# Designing a minibinder for a CRP-like cAMP-binding protein

Target, from Salinibacter ruber: MTERLARYLVEQVPTVLDNPPTVLTVELDIPKSVLAAELGTVPETLSRALRTLQDKDLIRTEDADIVLTDVRGLRHLVDSA

Starting binder: SALELMKEYVRELGKAAGIKVSERQVDRIARLLLEKYGLSPEEVREEVRKIARIARRVRRAPGRPAERETRESYASNLERLIREVESQ

Co-folded model of the target and the binder:
């Protein structure tokens, strides 16, 4: 589940530049329950996956927003899955 | 066309970076990026959607630390691209 969440977040990052930003805010336009369903899980499992990424210093949660604090680290996690 | 979509991408990049880009610069940068990345029109459209969302966010919340870092990163990239097309 953590890898699936990371992939969703990385997909929000534009790819058409040599040196993309390392920090990017992803606005969630949908409730966490809908995001959990989109990822094939339930809200409690999504919350744990968010906590896991935050504990790894890859993201920070700010209410409905998710700040990607290490885009390269997220990308490595997705690529090694 | 892929070129017209990439021009729109460059305009949105300017907005995200907080840098004014002339239409001549837009055209030259758009051509450079299409040649470099070889994107289909559909791929460029997706990139336009992403950069436009970011540009809107940066303009709405310019004082937030994450948005300042994002703006500065895009400004650094765009200034380099402008320098590149102006040296040709």
């Amino acid at each position: 589940m953590t890898e699936r969440l990371a992939r969703y977040l990385v997909e929000q990052v534009p790819t058409v530049l040599d040196n993309p930003p390392t920090v990017l805010t992803v606005e969630l336009d949908i409730p966490k329950s809908v995001l959990a369903a989109e990822l094939g899980t339930v809200p409690e499992t999504l919350s744990r996956a968010l906590r896991t990424l935050q504990d790894k210093d890859l993201i920070r949660t700010e209410d409905a927003d998710i700040v990607l604090t290490d885009v390269r680290g997220l990308r490595h996690l997705v690529d090694s899955a | 066309s892929a070129l017209e979509l990439m021009k729109e991408y460059v305009r949105e990049l300017g907005k995200a970076a907080g840098i004014k880009v002339s239409e001549r610069q837009v055209d030259r940068i758009a051509r450079l990026l299409l040649e470099k990345y070889g994107l289909s029109p559909e791929e460029v459209r997706e990139e336009v959607r992403k950069i436009a969302r970011i540009a809107r966010r940066v303009r709405r919340a310019p004082g937030r630390p994450a948005e300042r870092e994002t703006r500065e990163s895009y400004a650094s990239n765009l200034e380099r691209l402008i320098r590149e097309v102006e040296s040709q």

However plausible they look, all structures and binding effects here are computed, not measured.

## Around the target's P14 and V16

Q: Binder L33 touches target V16, while binder E47 hydrogen-bonds to target T15 and the T15–V16 backbone. Does L33W with E47L bind more tightly or more loosely than the template, the best design so far?

A: More loosely, by prediction. W33 shifts to target L17, and L47 keeps only nonpolar contact. Leucine cannot replace glutamate's hydrogen bonds, though either change may be responsible.

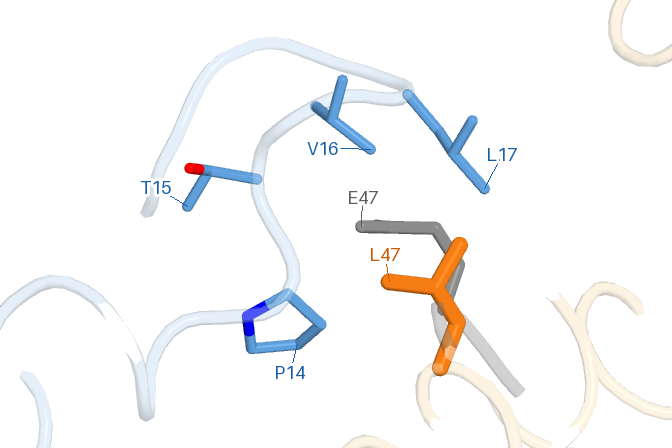
E47L beside target P14, T15, V16 and L17, with the old side chain gray, the new one orange and target residues blue. Only one of the repeated predictions is pictured each time, with dashes for its possible hydrogen bonds; some don't hold up in repeat predictions, and the text doesn't count them.

Q: Binder E47 holds target P14–V16, and binder L81 grazes target L17. Is binding impaired by E47W with L81W?

A: Yes, severely, in the prediction. No reliable complex emerges. Lost hydrogen bonds and two bulky rings are both plausible causes.

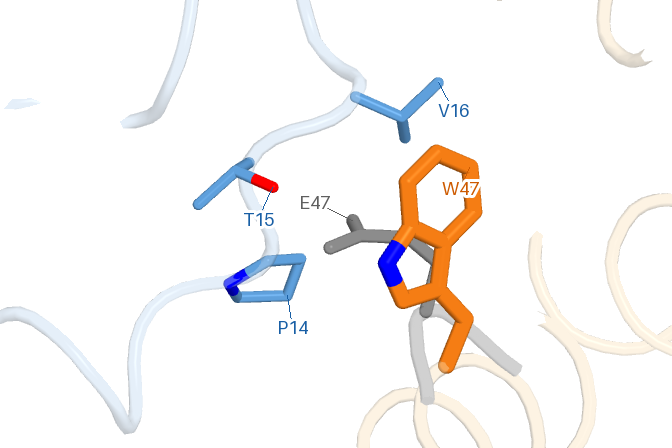
E47W with target P14, T15 and V16.

Q: Binder I54 rests against target P14 and L24. Would you keep the I54V variant or drop it?

A: Either way; predicted binding doesn't shift, so the template stays. Valine reaches both partners and seems large enough here.

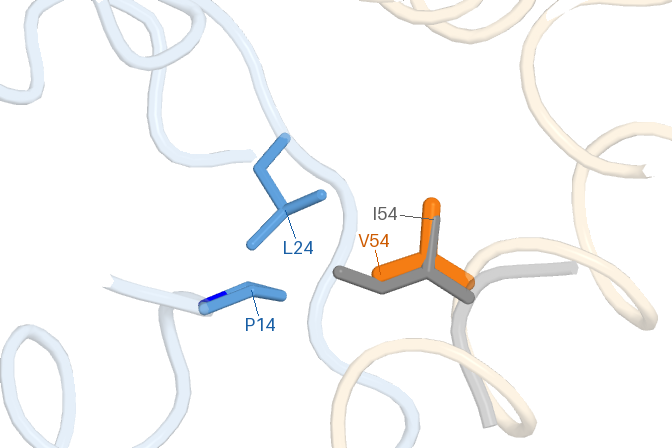
I54V with target P14 and L24.

## The target's strands and central loop

Q: Binder R64 forms a salt bridge with target E62, and binder E69 touches target V23. Does R64N with E69A tighten or loosen binding?

A: It is predicted to loosen it. Neither shorter side chain keeps a steady contact, suggesting that at least one of these peripheral interactions matters.

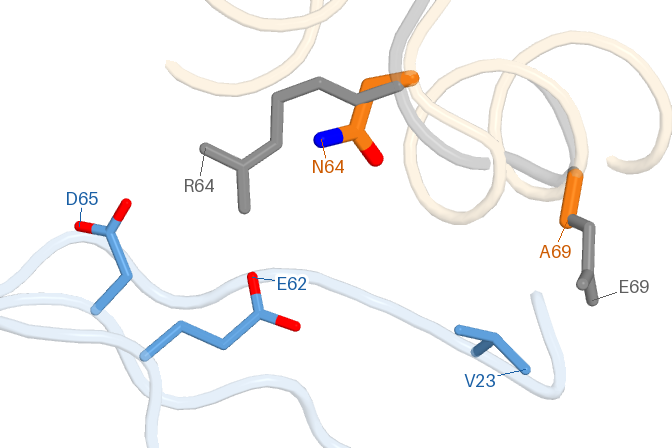
R64N and E69A with target V23, E62 and D65.

Q: Binder I51 only brushes target P14. Is binding impaired by I51K?

A: Yes, predicted binding collapses, leaving no trustworthy pose. Lysine probably brings charge into a nonpolar spot, disturbing the interface or the binder's own core.

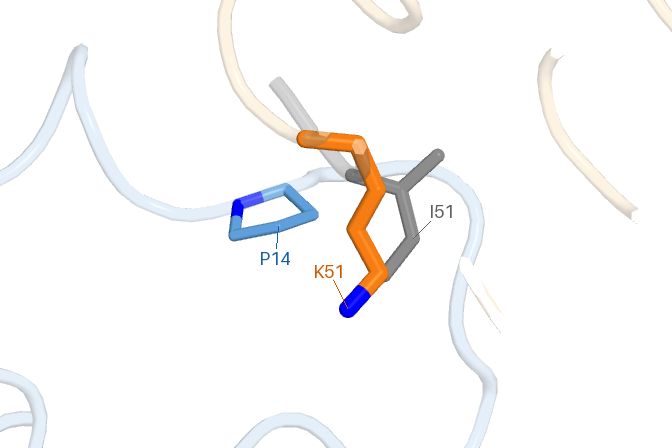
I51K with target P14.

Q: Binder Y9 lies against target V16, and binder S73 against target P21. Would you keep Y9F with S73A?

A: Keep it; predicted binding improves, making this the template. Both contacts survive, and binder I51 settles against target P14. Shedding hydroxyls may suit these nonpolar partners, but neither change is tested alone.

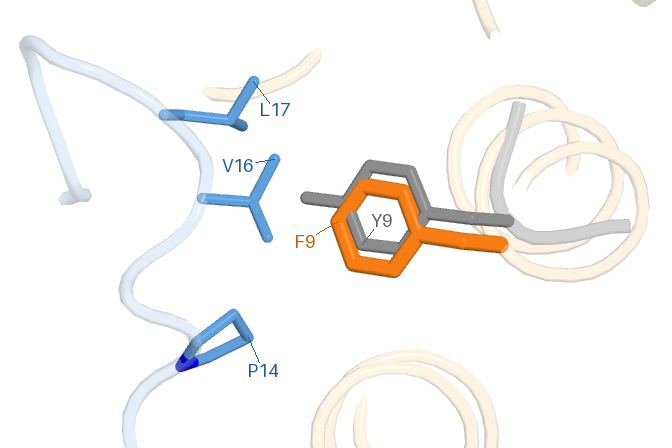
Y9F with target P14, V16 and L17.

Q: Binder L33 touches target V16, and binder R57 forms salt bridges with target E27 and D65. Does L33R with R57A bind more tightly or more loosely?

A: More loosely, the model says. R33 trades V16 for a salt bridge with target D18, while A57 touches only target T25. Binder R56 picks up E27, but the new pairings apparently cannot repay the losses.

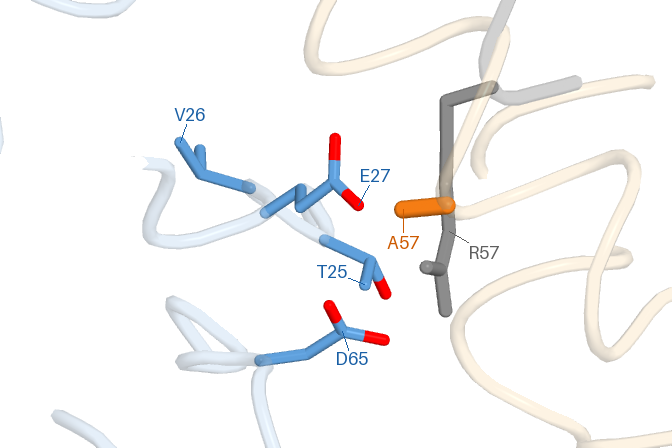
R57A with target T25, V26, E27 and D65.

Q: Binder L13 covers target L17, and binder R60 pairs with target E27. Is binding impaired by L13Q with R60I?

A: Yes, heavily, as computed. Q13 hardly reaches L17, I60 has no steady partner, and binder N77 lets go of target N19. Losing either the nonpolar cover or the charge pair could be costly.

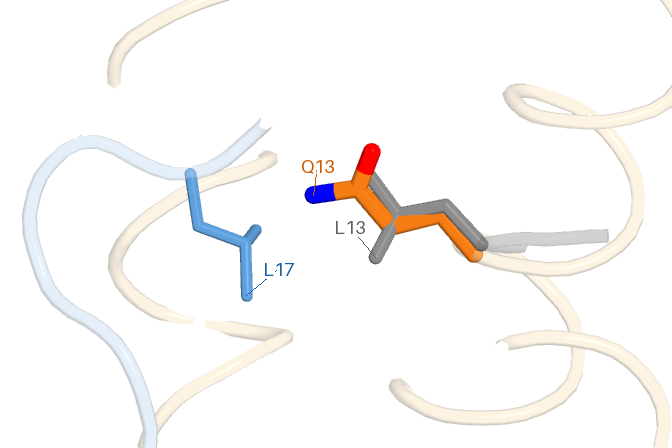
L13Q with target L17.

## The target's D18 and the binder's periphery

Q: Binder E12 and E46 have no steady target contacts. Would you keep E12Q with E46V?

A: Keep it; modelled binding improves, and this becomes the template. Neither new residue engages the target, though binder K50 gains a hydrogen bond to target V13's backbone. The contacts explain little; removing negative charge may help against this acidic surface.

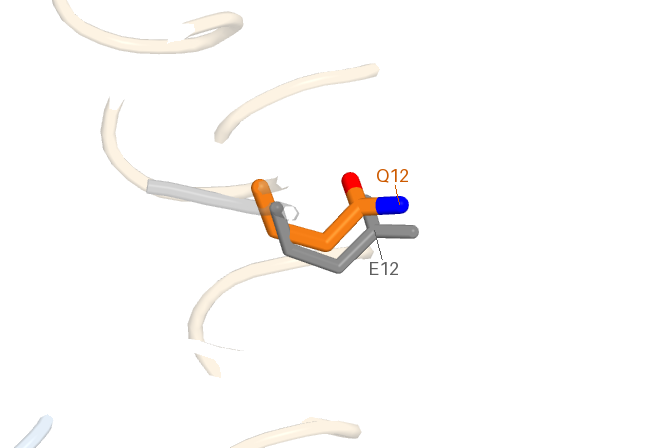
E12Q, with no target residue near enough to draw.

Q: Binder Y37 touches target V16 and hydrogen-bonds to target D18 and the backbone of both. Does Y37K tighten or loosen binding?

A: It tightens predicted binding and joins the template. K37 still lies along V16 and takes over the D18 salt bridge from binder K36, while binder F9 gains target L17. Lysine's hydrocarbon stem and positive tip appear to suit these neighboring nonpolar and acidic residues.

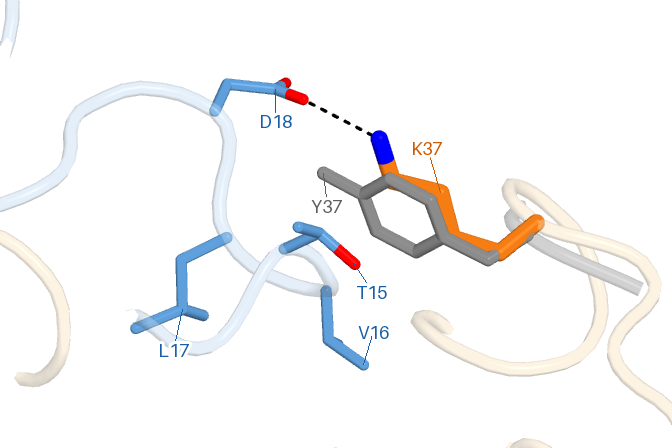
Y37K with target T15, V16, L17 and D18.

Q: Binder Y74 touches target L17 and P21, while binder N77 touches L17 and hydrogen-bonds to target N19's backbone. Is binding impaired by Y74F with N77F?

A: Yes, the predicted loss is large. F74 keeps its partners, but F77 gives up N19, and binder F9 and L13 lose L17. The ring at 77 may crowd the loop, although Y74F could contribute.

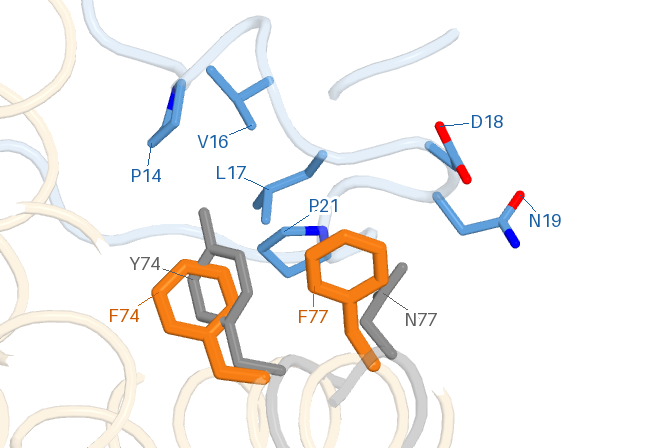
Y74F and N77F with target L17, D18, N19 and P21.

Q: Binder I54 meets target P14 and L24, while binder A61 has no steady partner. Would you keep I54V with A61N?

A: Either way; computed binding is about level, and the template stands. V54 retains its partners and N61 finds none. Binder F9 loses target P14 and L17, with no evident net cost.

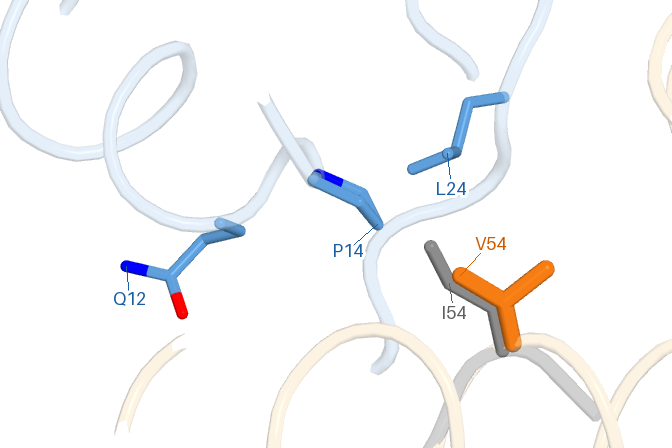
I54V with target Q12, P14 and L24.

Q: Binder E79 and S87 make no lasting target contact. Does E79R with S87A bind more tightly or more loosely?

A: Neither; it is expected to bind about as well, so the template is unchanged. Both positions stay clear of the target, suggesting that added positive charge does not help just anywhere.

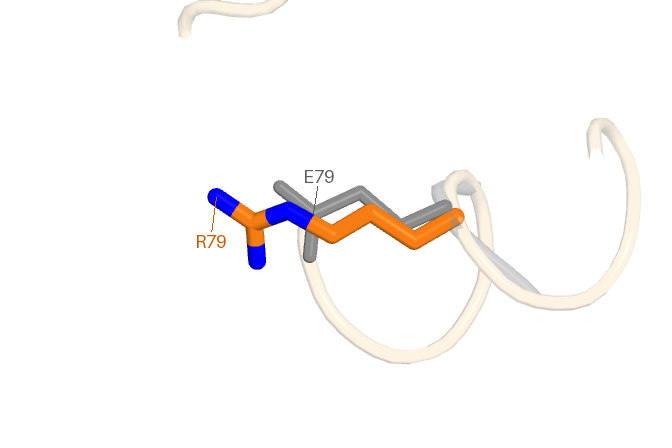
E79R, with no target residue close enough to show.

## Binder helices facing the target's P14–D18

Q: Binder K37 pairs with target D18, and binder E47 hydrogen-bonds to target T15 and V16. Is binding impaired by K37I with E47F?

A: Yes, sharply, by prediction. Both new residues touch V16, but neither can make those polar bonds. Binder K36 recovers D18, yet nonpolar contact seems a poor substitute for what is lost.

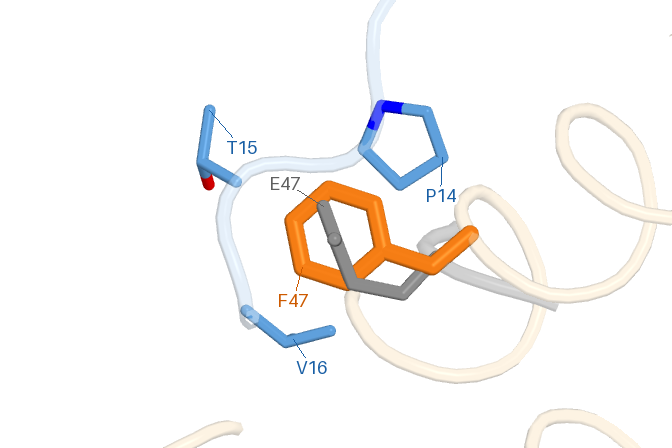
E47F with target P14, T15 and V16.

Q: Binder K37 contacts target V16 and D18, and binder I51 sits against target P14. Would you keep K37M with I51W?

A: Drop it; predicted binding suffers greatly, and no dependable pose is found. Methionine lacks the charge for D18, and tryptophan may not fit at 51.

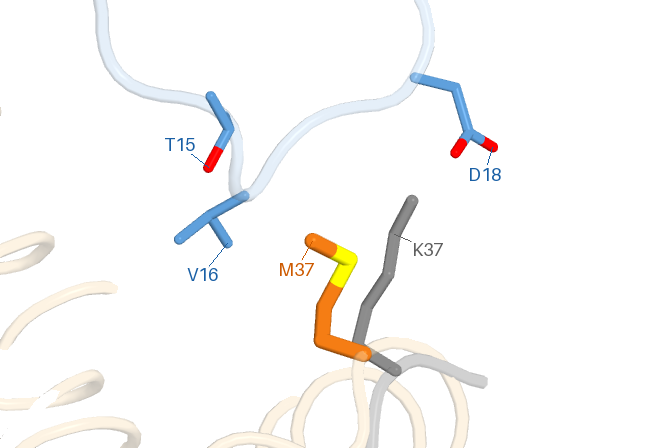
K37M with target T15, V16 and D18.

Q: Binder I54 still touches target P14 and L24. Does I54V alone tighten or loosen binding on the present template?

A: Here it loosens predicted binding. V54 keeps both partners, while binder F9 loses target P14 and L17. That also happened alongside A61N without a penalty, so the contacts don't settle the cause. Valine looks borderline, depending on its surroundings.

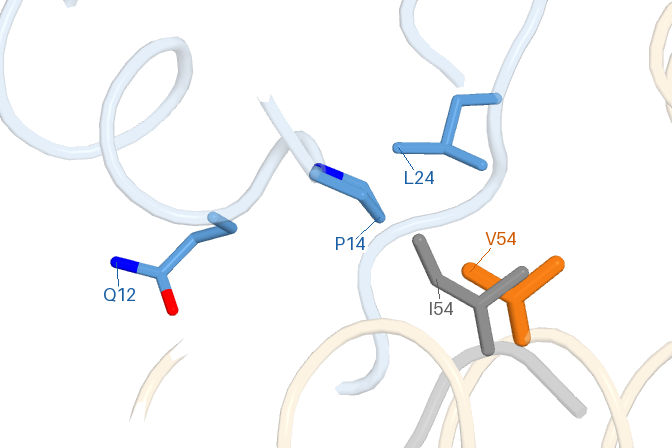
I54V among target Q12, P14 and L24.

Q: Binder K37 pairs with target D18, and binder A66 skims target V23, T25 and V67. Is binding impaired by K37Y with A66E?

A: Yes, in the model. Y37 hydrogen-bonds to D18 in place of the salt bridge, reversing an earlier gain. E66 pairs with the target's R60 but approaches its E62, so repulsion may add to the cost.

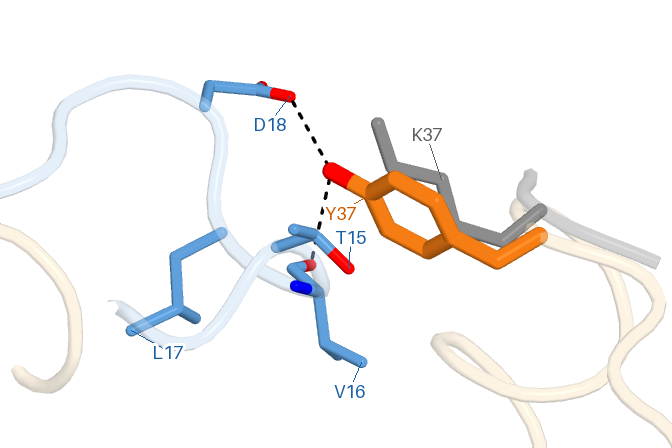
K37Y with target T15, V16, L17 and D18.

Q: Binder E47 hydrogen-bonds to target T15 and V16, and binder I54 touches target P14 and L24. Would you keep E47I with I54F?

A: Drop it; predicted binding falls steeply, with no credible complex. Isoleucine cannot bond to the loop backbone, and phenylalanine may overfill position 54.

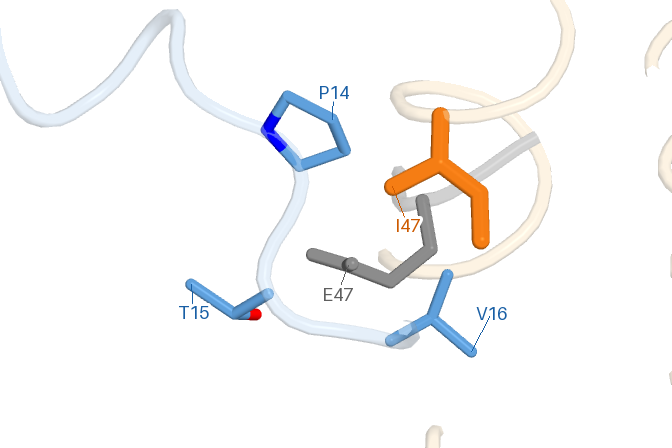
E47I with target P14, T15 and V16.

Q: Binder M6 touches target V16, while binder K50 hydrogen-bonds to target E11's backbone and touches Q12 and P14. Does M6F with K50N bind more tightly or more loosely?

A: Neither; predicted binding is similar, and the template remains. Both new residues preserve those contacts, so the charge at 50 seems dispensable.

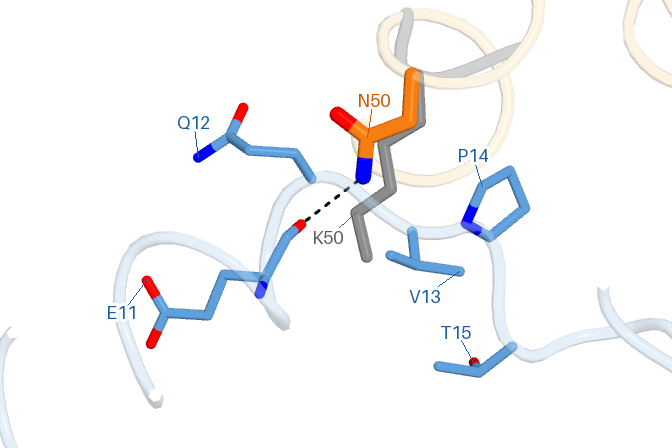
K50N with target E11, Q12, V13, P14 and T15.

## What this target wants

The best design carries Y9F, E12Q, Y37K, E46V and S73A, and is predicted to bind far better than the starting binder.

Final binder: SALELMKEFVRQLGKAAGIKVSERQVDRIARLLLEKKGLSPEEVRVEVRKIARIARRVRRAPGRPAERETREAYASNLERLIREVESQ

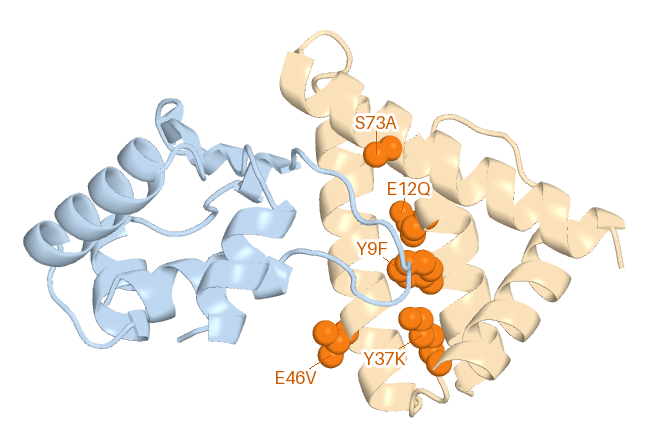
The final complex, with the target pale blue, the binder pale orange and side chains that differ from the start as orange spheres.

The predictions favor nonpolar cover for the target's P14, V16 and L17, supplied by binder M6, F9, L13, L33, I51 and I54, with A73 and Y74 against target P21.

They also favor polar side chains that hold the loop: binder E47 at the target's T15–V16 backbone, K37 at D18 and N77 at N19. Binder R57, R60 and R64 supply positive charge for target E27, D65 and E62. Only K37's benefit is isolated; the other polar roles are inferred from paired changes.

Avoid charge at binder position 51, and be wary of large rings at 51, 54 or 77. Above all, avoid a hydrophobic residue at 47: every variant with one, always alongside a second change, is predicted to bind worse.